# Exploring a nanobody interface with UPF0102 protein DBX45_01420

The starting design was a 115-residue nanobody set against a helix and neighbouring strand of its target, UPF0102 protein DBX45_01420 from an Oscillospiraceae bacterium. All structures and binding effects described here were computed, not measured.

Target sequence: MKDKAAEFITPEEQAKHKRAVGADGETAACELLGKKGYEITARNYRAGRGEIDIIARSERHIVFVEVKTRTAGTLIQGAAAVDRGKRRSIIACARQYLDTHQLDLYPRFDVIEVYTQDGSVIEINHIENAFDGRGRPTV

Starting nanobody: QVQLVESGGGLVQAGGSLRLSCAASGFTVSSNSMYWYRQAPGKEREWVAAIDLVLPGIEYADSVKGRFTISRDNAKNTVYLQMNSLKPEDTAVYYCYVIPSVSYWGQGTQVTVSA

Predicted complex (target, then binder):
């Protein structure tokens, strides 16, 4: 049913929105985390030579998230897991964050996989606790 | 100067309705994901409703499905939460939250539902 002028988003307006923004895997990951009840405390946090895509918190956890975005319809790029060097870089960066933010929360390292096709997210997979503080995979 | 200002809260009898508004400035609501959260006394802040930018659609927490409706008015740069069939357990401070061009919480508006 048609809205009052501009009170509701039309399907065409939403489609234009997706095309204008594009398939931003990190934005999709933030949206998923928000709906799961996490507060996004930082994006693209850099310390030393490391970078963490998303830092989010819940009542009990401070979560350091690596986002992996894949475009459907291209050749497979390879590794599904975060490689060892990247995991160590994330952990070092997370320690810097924790040293500068006096938090009473348990650290957790997550991976969010985002699959895109034609400017849209078609699948998203949230892997909680994907590796521990020593960089060892837990799943 | 990003700002989110919630309004429309108040005291209402169980079974009643309220419409919350979240007026935004310093960014465009149509270019961001907009969320409502709430926090009851002594409880964690919990997600209530979302309008996604990238992920499909409008979504609600199970506890409010069928009773609450989120919407936005792009011309007024405002997001709304229509709350119907209110229950005492809906009593909370309601917050608007925006991502990703900023990450910002509004000041909150109190909703009190009396038996």
């Amino acid at each position: 049913m048609k809205d009052k002028a501009a009170e509701f988003i039309t399907p065409e307006e939403q489609a234009k929105h997706k095309r204008a923004v594009g398939a931003d895997g990190e934005t999709a990951a933030c949206e998923l985390l928000g709906k799961k009840g996490y507060e996004i405390t930082a994006r693209n946090y850099r310390a030393g030579r490391g970078e963490i895509d998303i830092i989010a918190r819940s009542e009990r956890h401070i979560v350091f998230v690596e986002v992996k975005t894949r475009t459907a319809g291209t050749l497979i790029q390879g590794a599904a897991a975060v490689d060892r060097g990247k995991r160590r870089s994330i952990i070092a960066c997370a320690r810097q964050y924790l040293d500068t933010h006096q938090l009473d929360l348990y650290p957790r390292f997550d991976v969010i996989e985002v699959y895109t096709q034609d400017g849209s997210v078609i699948e998203i997979n949230h892997i909680e606790n994907a590796f521990d503080g020593r960089g060892r995979p837990t799943v | 100067q990003v700002q989110l200002v919630e309004s429309g809260g108040g005291l209402v009898q169980a079974g009643g309705s309220l419409r919350l508004s979240c007026a935004a400035s310093g960014f465009t609501v149509s270019s961001n994901s907009m969320y409502w959260y709430r926090q009851a006394p002594g409880k964690e802040r919990e997600w209530v409703a979302a309008i996604d930018l990238v992920l499909p659609g409008i979504e609600y927490a199970d506890s409010v499905k069928g009773r609450f409706t989120i919407s936005r008015d792009n011309a007024k740069n405002t997001v709304y939460l229509q709350m119907n069939s209110l229950k005492p357990e809906d009593t909370a401070v309601y917050y608007c939250y925006v991502i990703p061009s900023v990450s910002y919480w509004g000041q909150g508006t109190q909703v009190t539902v009396s038996a």

Numbering is sequential along each chain, without an antibody scheme. In the binder's CDR2, the backbone of L53, V54 and L55 hydrogen-bonded to target E31, while D52 and E59 formed salt bridges with target K35. From CDR1, S33 and Y35 also hydrogen-bonded to target E31. CDR3 reached the strand at target I40, and framework W105 lay against target E39.

Each variant was built on the template, meaning the best design so far.

## L53I and S101N

With L53I and S101N introduced, binding was predicted to improve, and this variant became the template. Binder residue 53 exchanged packing against target H17 and V21 for T27, keeping its backbone bond to E31. In CDR3, N101 only grazed target R43, while P100 gained contact with target C30. Either substitution could have supplied the benefit.

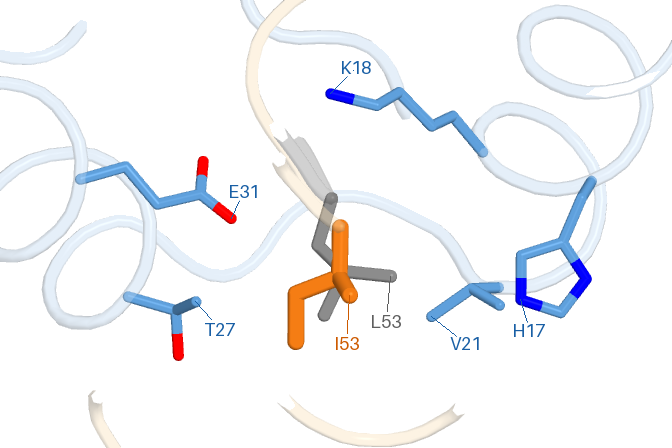
L53I near target H17, V21, T27 and E31, with the old side chain gray, the new one orange and target residues blue. In every panel, a dashed line is a polar contact in that particular model; a bond that most other predictions lack is treated as absent in the text.

## Y35K and G57A

The Y35K and G57A pair seemed to hurt predicted binding badly. Binder Y35 had hydrogen-bonded to the target's E31 backbone and rested on its G34 and K35, whereas G57 only brushed target Q14 and K18. The variant could not be placed reliably. Putting a lysine beside target K35 may have been unfavorable, though G57A could also have contributed.

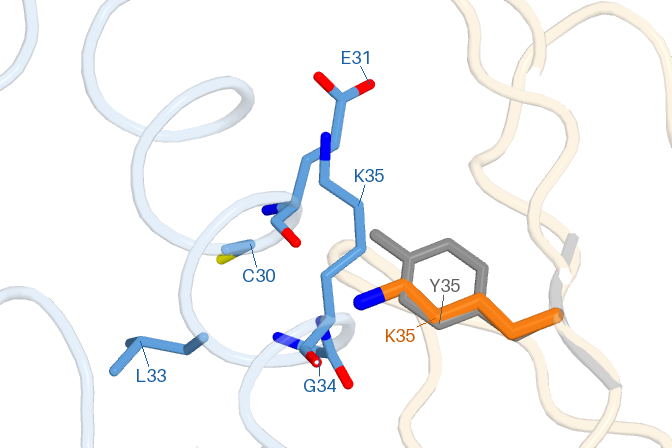
Y35K laid onto the template's pose, near target E31, G34 and K35.

## I51Q and L55E

Relative to the template, I51Q with L55E was predicted to bind far worse. Binder I51 had no stable contact, but L55 had nestled against target A28, E31, L32 and V121. No dependable pose emerged, plausibly because a carboxylate suited that largely nonpolar patch poorly.

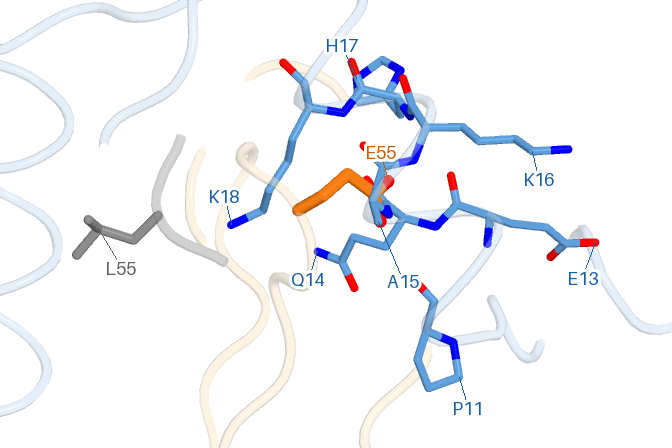
L55E laid onto the template's pose, with target Q14, H17 and K18.

## L55V and G57F

Following L55V and G57F, the binder was expected to hold the target much less tightly. Valine shortened the side chain that had reached target L32 and V121, while phenylalanine replaced a flexible glycine. Either might have disturbed CDR2, but the pose was too uncertain to tell.

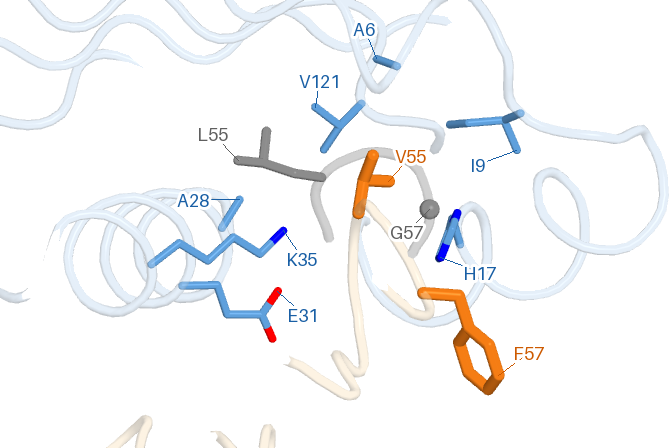
L55V and G57F with target I9, A28, E31 and V121.

## L55W and G57Y

When L55W and G57Y were introduced, predicted binding weakened. Again the binder found no convincing placement. Tryptophan kept position 55 hydrophobic but may have been too bulky for leucine's site, although its effect could not be separated from the tyrosine's.

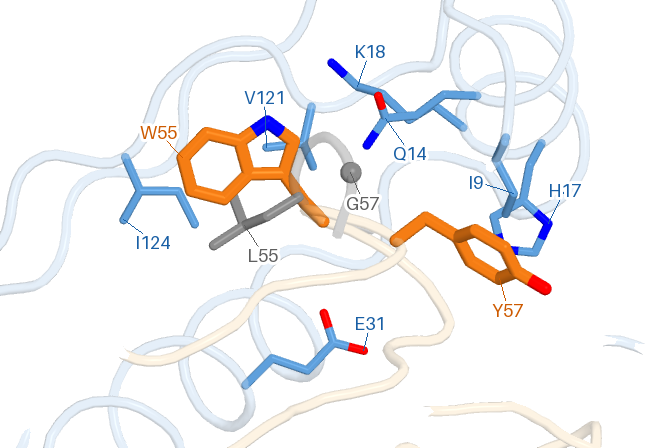
L55W and G57Y with target Q14, K18, E31 and V121.

## D52E

The D52E substitution alone appeared to hurt modelled binding severely. Binder D52 had paired with target K35 while sitting close to the negatively charged target E31. A longer acidic side chain may have worsened that repulsion or misplaced the salt bridge, but there was no trustworthy pose to check.

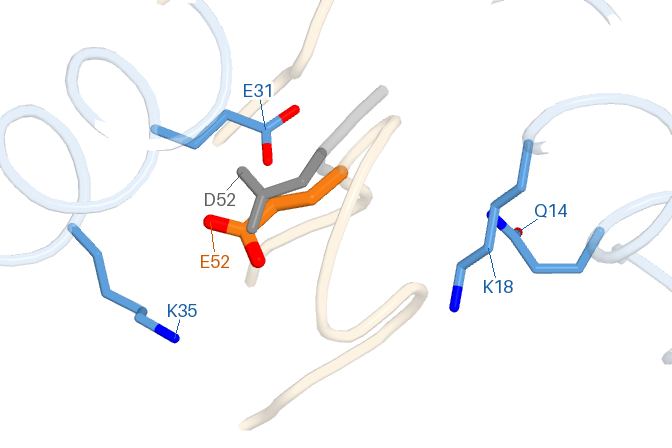
D52E with target E31 and K35.

## G57H

Compared with the template, G57H was predicted to bind better and was carried forward. Glycine had lightly touched target Q14 and K18, and histidine made no persistent contact, so the contacts did not explain the gain.

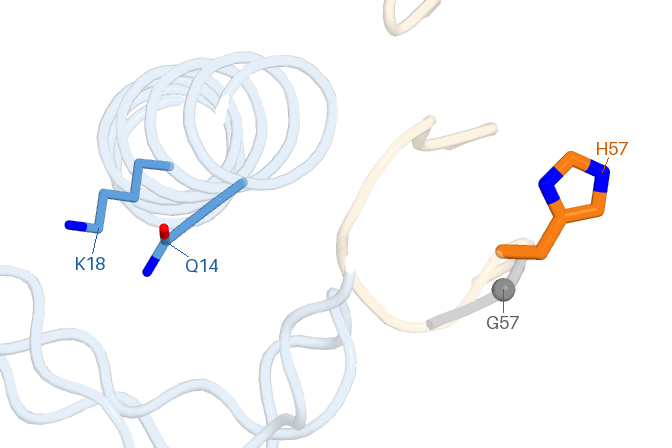
G57H with target Q14 and K18.

## S31T and D52L

After S31T and D52L, the binder was expected to bind less tightly. Its residue 31 had no steady partner before or after. L52 still packed against target E31, without the charge repulsion, but the salt bridge to target K35 disappeared, as did binder A50's contact with that lysine. These losses may have mattered, though neither substitution was isolated.

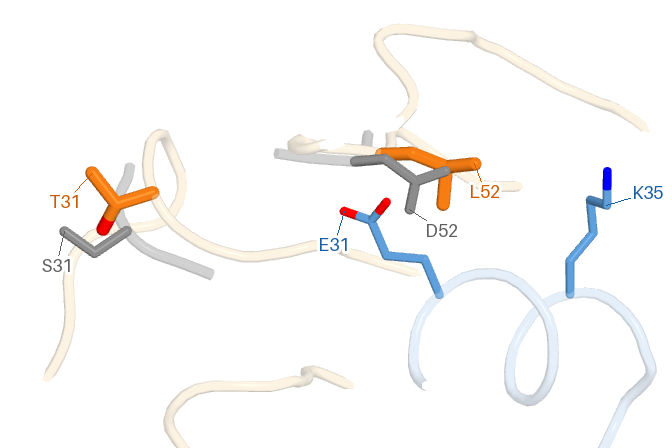
D52L and S31T with target E31 and K35.

## D52L and P100L

With D52L and P100L introduced together, predicted binding improved, giving a new template. L52 again gave up the salt bridge. Binder P100 had packed against target T27 and C30 and made a backbone bond to R43, which L100 merely skimmed.

The pose shifted: binder Y37 gained a hydrogen bond to the target's G37 backbone, Y97 switched its bond from target I40 to Y38, and V102 met target T41. Since D52L had fared worse alongside S31T, removing the rigid proline may have allowed a better seating.

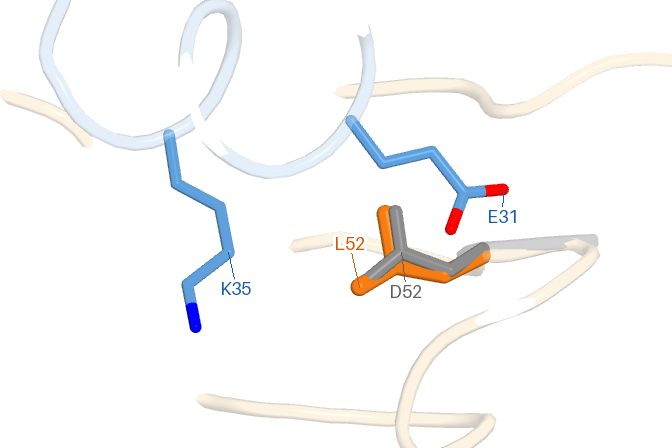
D52L near target E31 and K35, with the old binder laid onto the new pose.

## S33Y and L55F

The S33Y and L55F pair seemed very damaging to predicted binding. Binder S33 had hydrogen-bonded to target E31, and L55's packing by now extended to target I124. No reliable pose remained, suggesting that an aromatic ring crowded one or both sites.

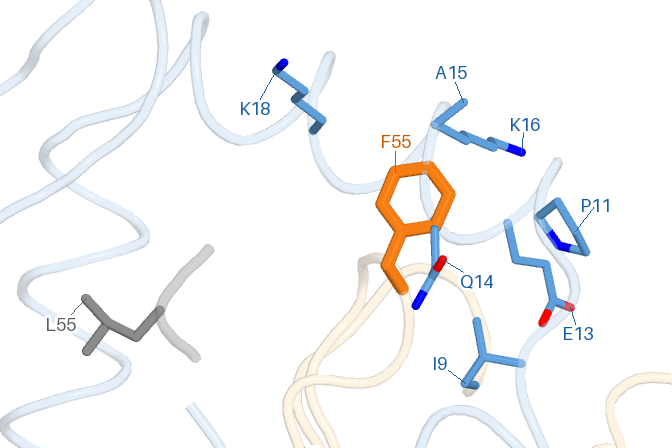
L55F laid onto the template's pose, with target I9, Q14 and K18.

## S33V and L55W

Relative to the template, S33V with L55W was computed to bind far worse. Valine lacked serine's hydroxyl for bonding to target E31, and tryptophan again enlarged position 55. Either could have been responsible, and the binder's placement was unresolved.

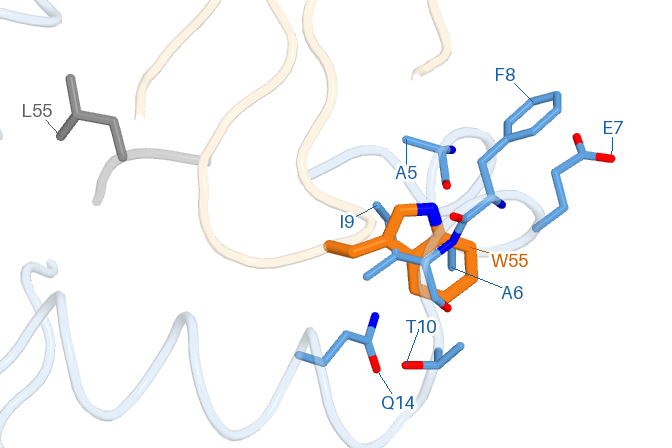
L55W laid onto the template's pose, with target F8, I9 and Q14.

## L52S and H57N

Following L52S and H57N, the binder was expected to bind much less tightly. S52 added a hydrogen bond to target E31, and residue 57 moved from target I9 to Q14. However, binder I53 lost its backbone bond to target E31, while Y35 and V54 lost packing against target G34 and T27, respectively. The new polar contact apparently did not compensate.

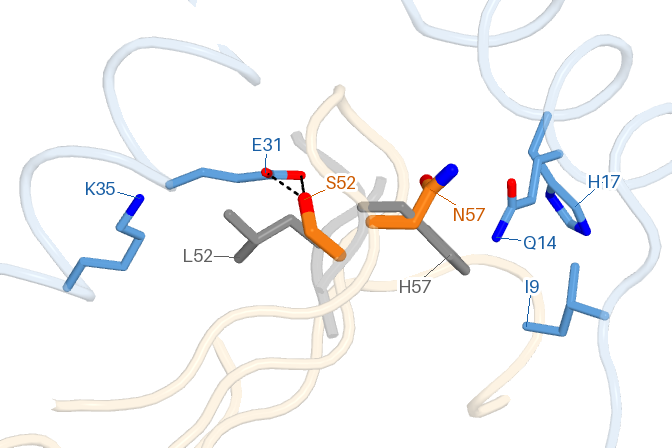
L52S and H57N with target I9, Q14 and E31.

## H57Y and S103G

When H57Y and S103G were introduced, predicted binding weakened sharply. Y57 lost histidine's contact with target I9. G103 kept the backbone pairing with target I40 but lacked serine's side-chain bond to it, and both it and binder W105 no longer packed against target E39. Binder Y37 also lost its bond to target G37. A looser grip along the strand may explain part of the decline.

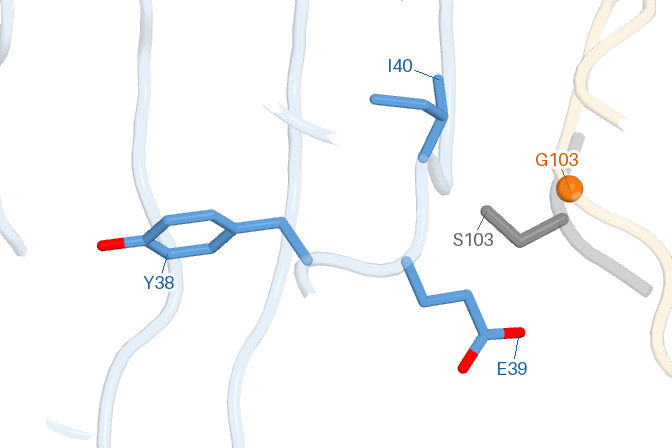
S103G with target Y38, E39 and I40.

## Y35L and L52I

The Y35L and L52I pair appeared to hurt modelled binding greatly. Binder L35 still touched target K35 but lost tyrosine's bond to E31 and its packing against G34. I52 retained contact with target E31, yet the pose shifted and binder L55 came away from target A28 and E31. Losing the tyrosine may have unsettled CDR2, as might isoleucine's different branching.

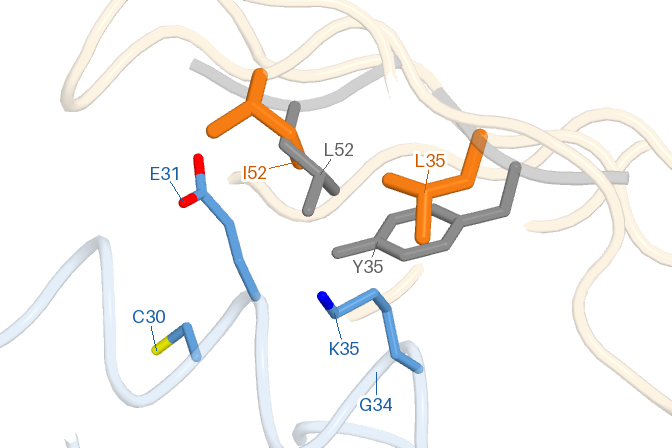
Y35L and L52I with target E31, G34 and K35.

## S31T and L52F

Against the template, S31T with L52F was predicted to bind better, and both substitutions were kept. Binder T31 made no lasting contact. Where L52 had packed only against target E31, F52 also reached K35. The ring plausibly covered the nonpolar stems of both charged residues, though a contribution from T31 could not be excluded.

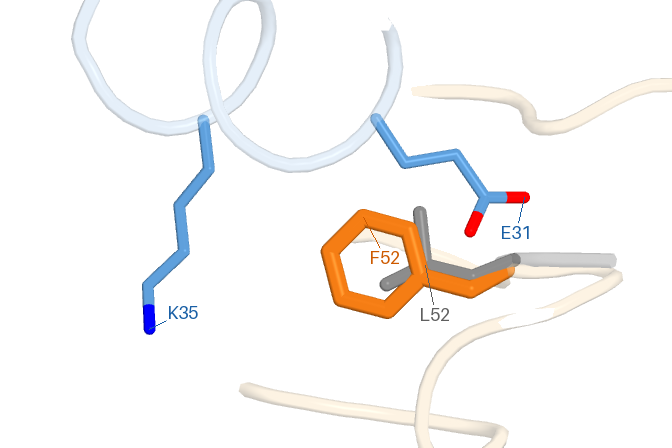
L52F with target E31 and K35.

## Y35V

Following Y35V, the binder was expected to hold the target far less tightly. Valine kept none of tyrosine's contacts with target E31, G34 and K35. This single substitution isolated binder position 35, suggesting that the ring's reach and its hydroxyl mattered.

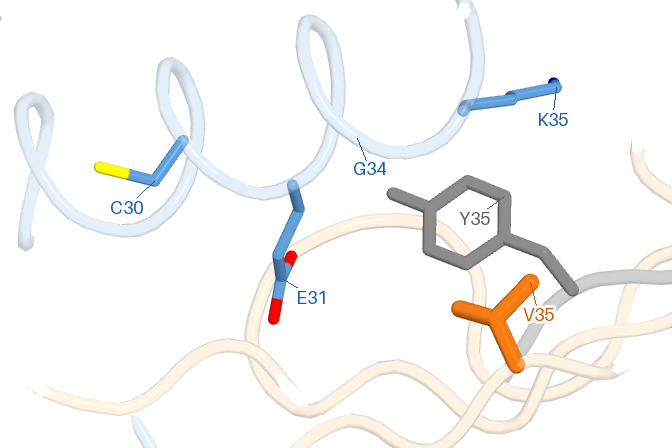
Y35V with target E31, G34 and K35.

## I51E

With I51E introduced, predicted binding stayed about the same, and the template was retained. Neither side chain engaged the target steadily, which probably explained the tolerance for charge. Binder L100 gained a backbone bond to target R43 without evident benefit.

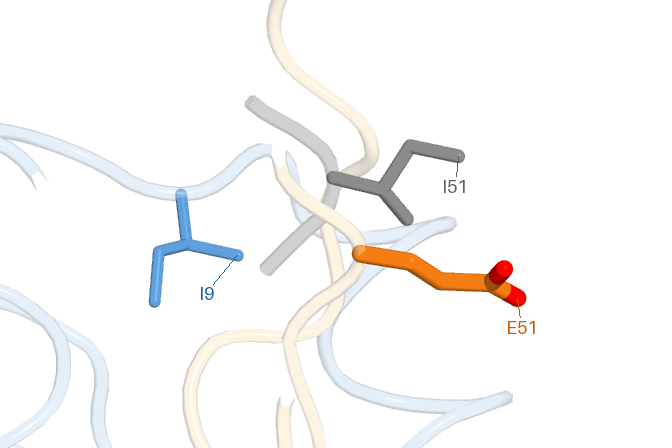
I51E with target I9.

## The resulting design and the target's preferences

The best design was the S31T and L52F variant, which was predicted to bind far better than the start, with a confidently modelled interface. Relative to the start, it carried S31T, D52F, L53I, G57H, P100L and S101N.

Final sequence: QVQLVESGGGLVQAGGSLRLSCAASGFTVSTNSMYWYRQAPGKEREWVAAIFIVLPHIEYADSVKGRFTISRDNAKNTVYLQMNSLKPEDTAVYYCYVILNVSYWGQGTQVTVSA

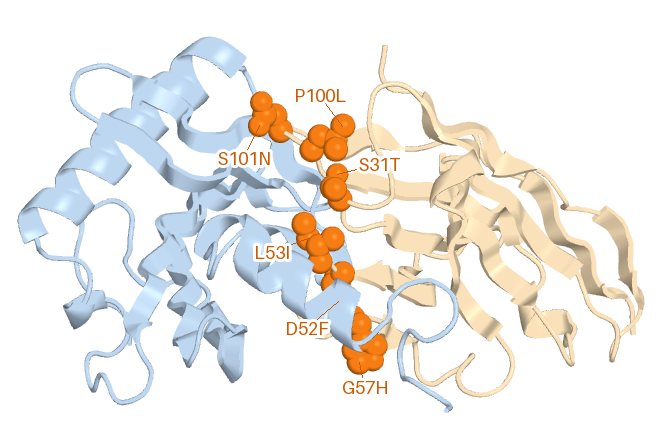
The final complex, with the target pale blue, the binder pale orange and side chains that differ from the start as orange spheres.

The predictions favored a binder that gripped the target helix around E31 and K35. This involved a small hydroxyl at binder position 33, tyrosine at 35, backbone hydrogen bonds from 53 to 55, and leucine at 55 against target A28 and L32. Phenylalanine at 52 accompanied the best result, while binder E59 supplied a salt bridge to target K35. Further along, binder Y37 and Y97 bonded to the target backbone, and S103 and W105 held the strand at target E39 and I40.

The predictions argued against replacing binder Y35 or placing glutamate at 52. Every variant altering S33, L55 or S103 also fared worse, although each carried another substitution. Histidine was favored over glycine at 57 for reasons the contacts left unclear, while position 51 tolerated a charge.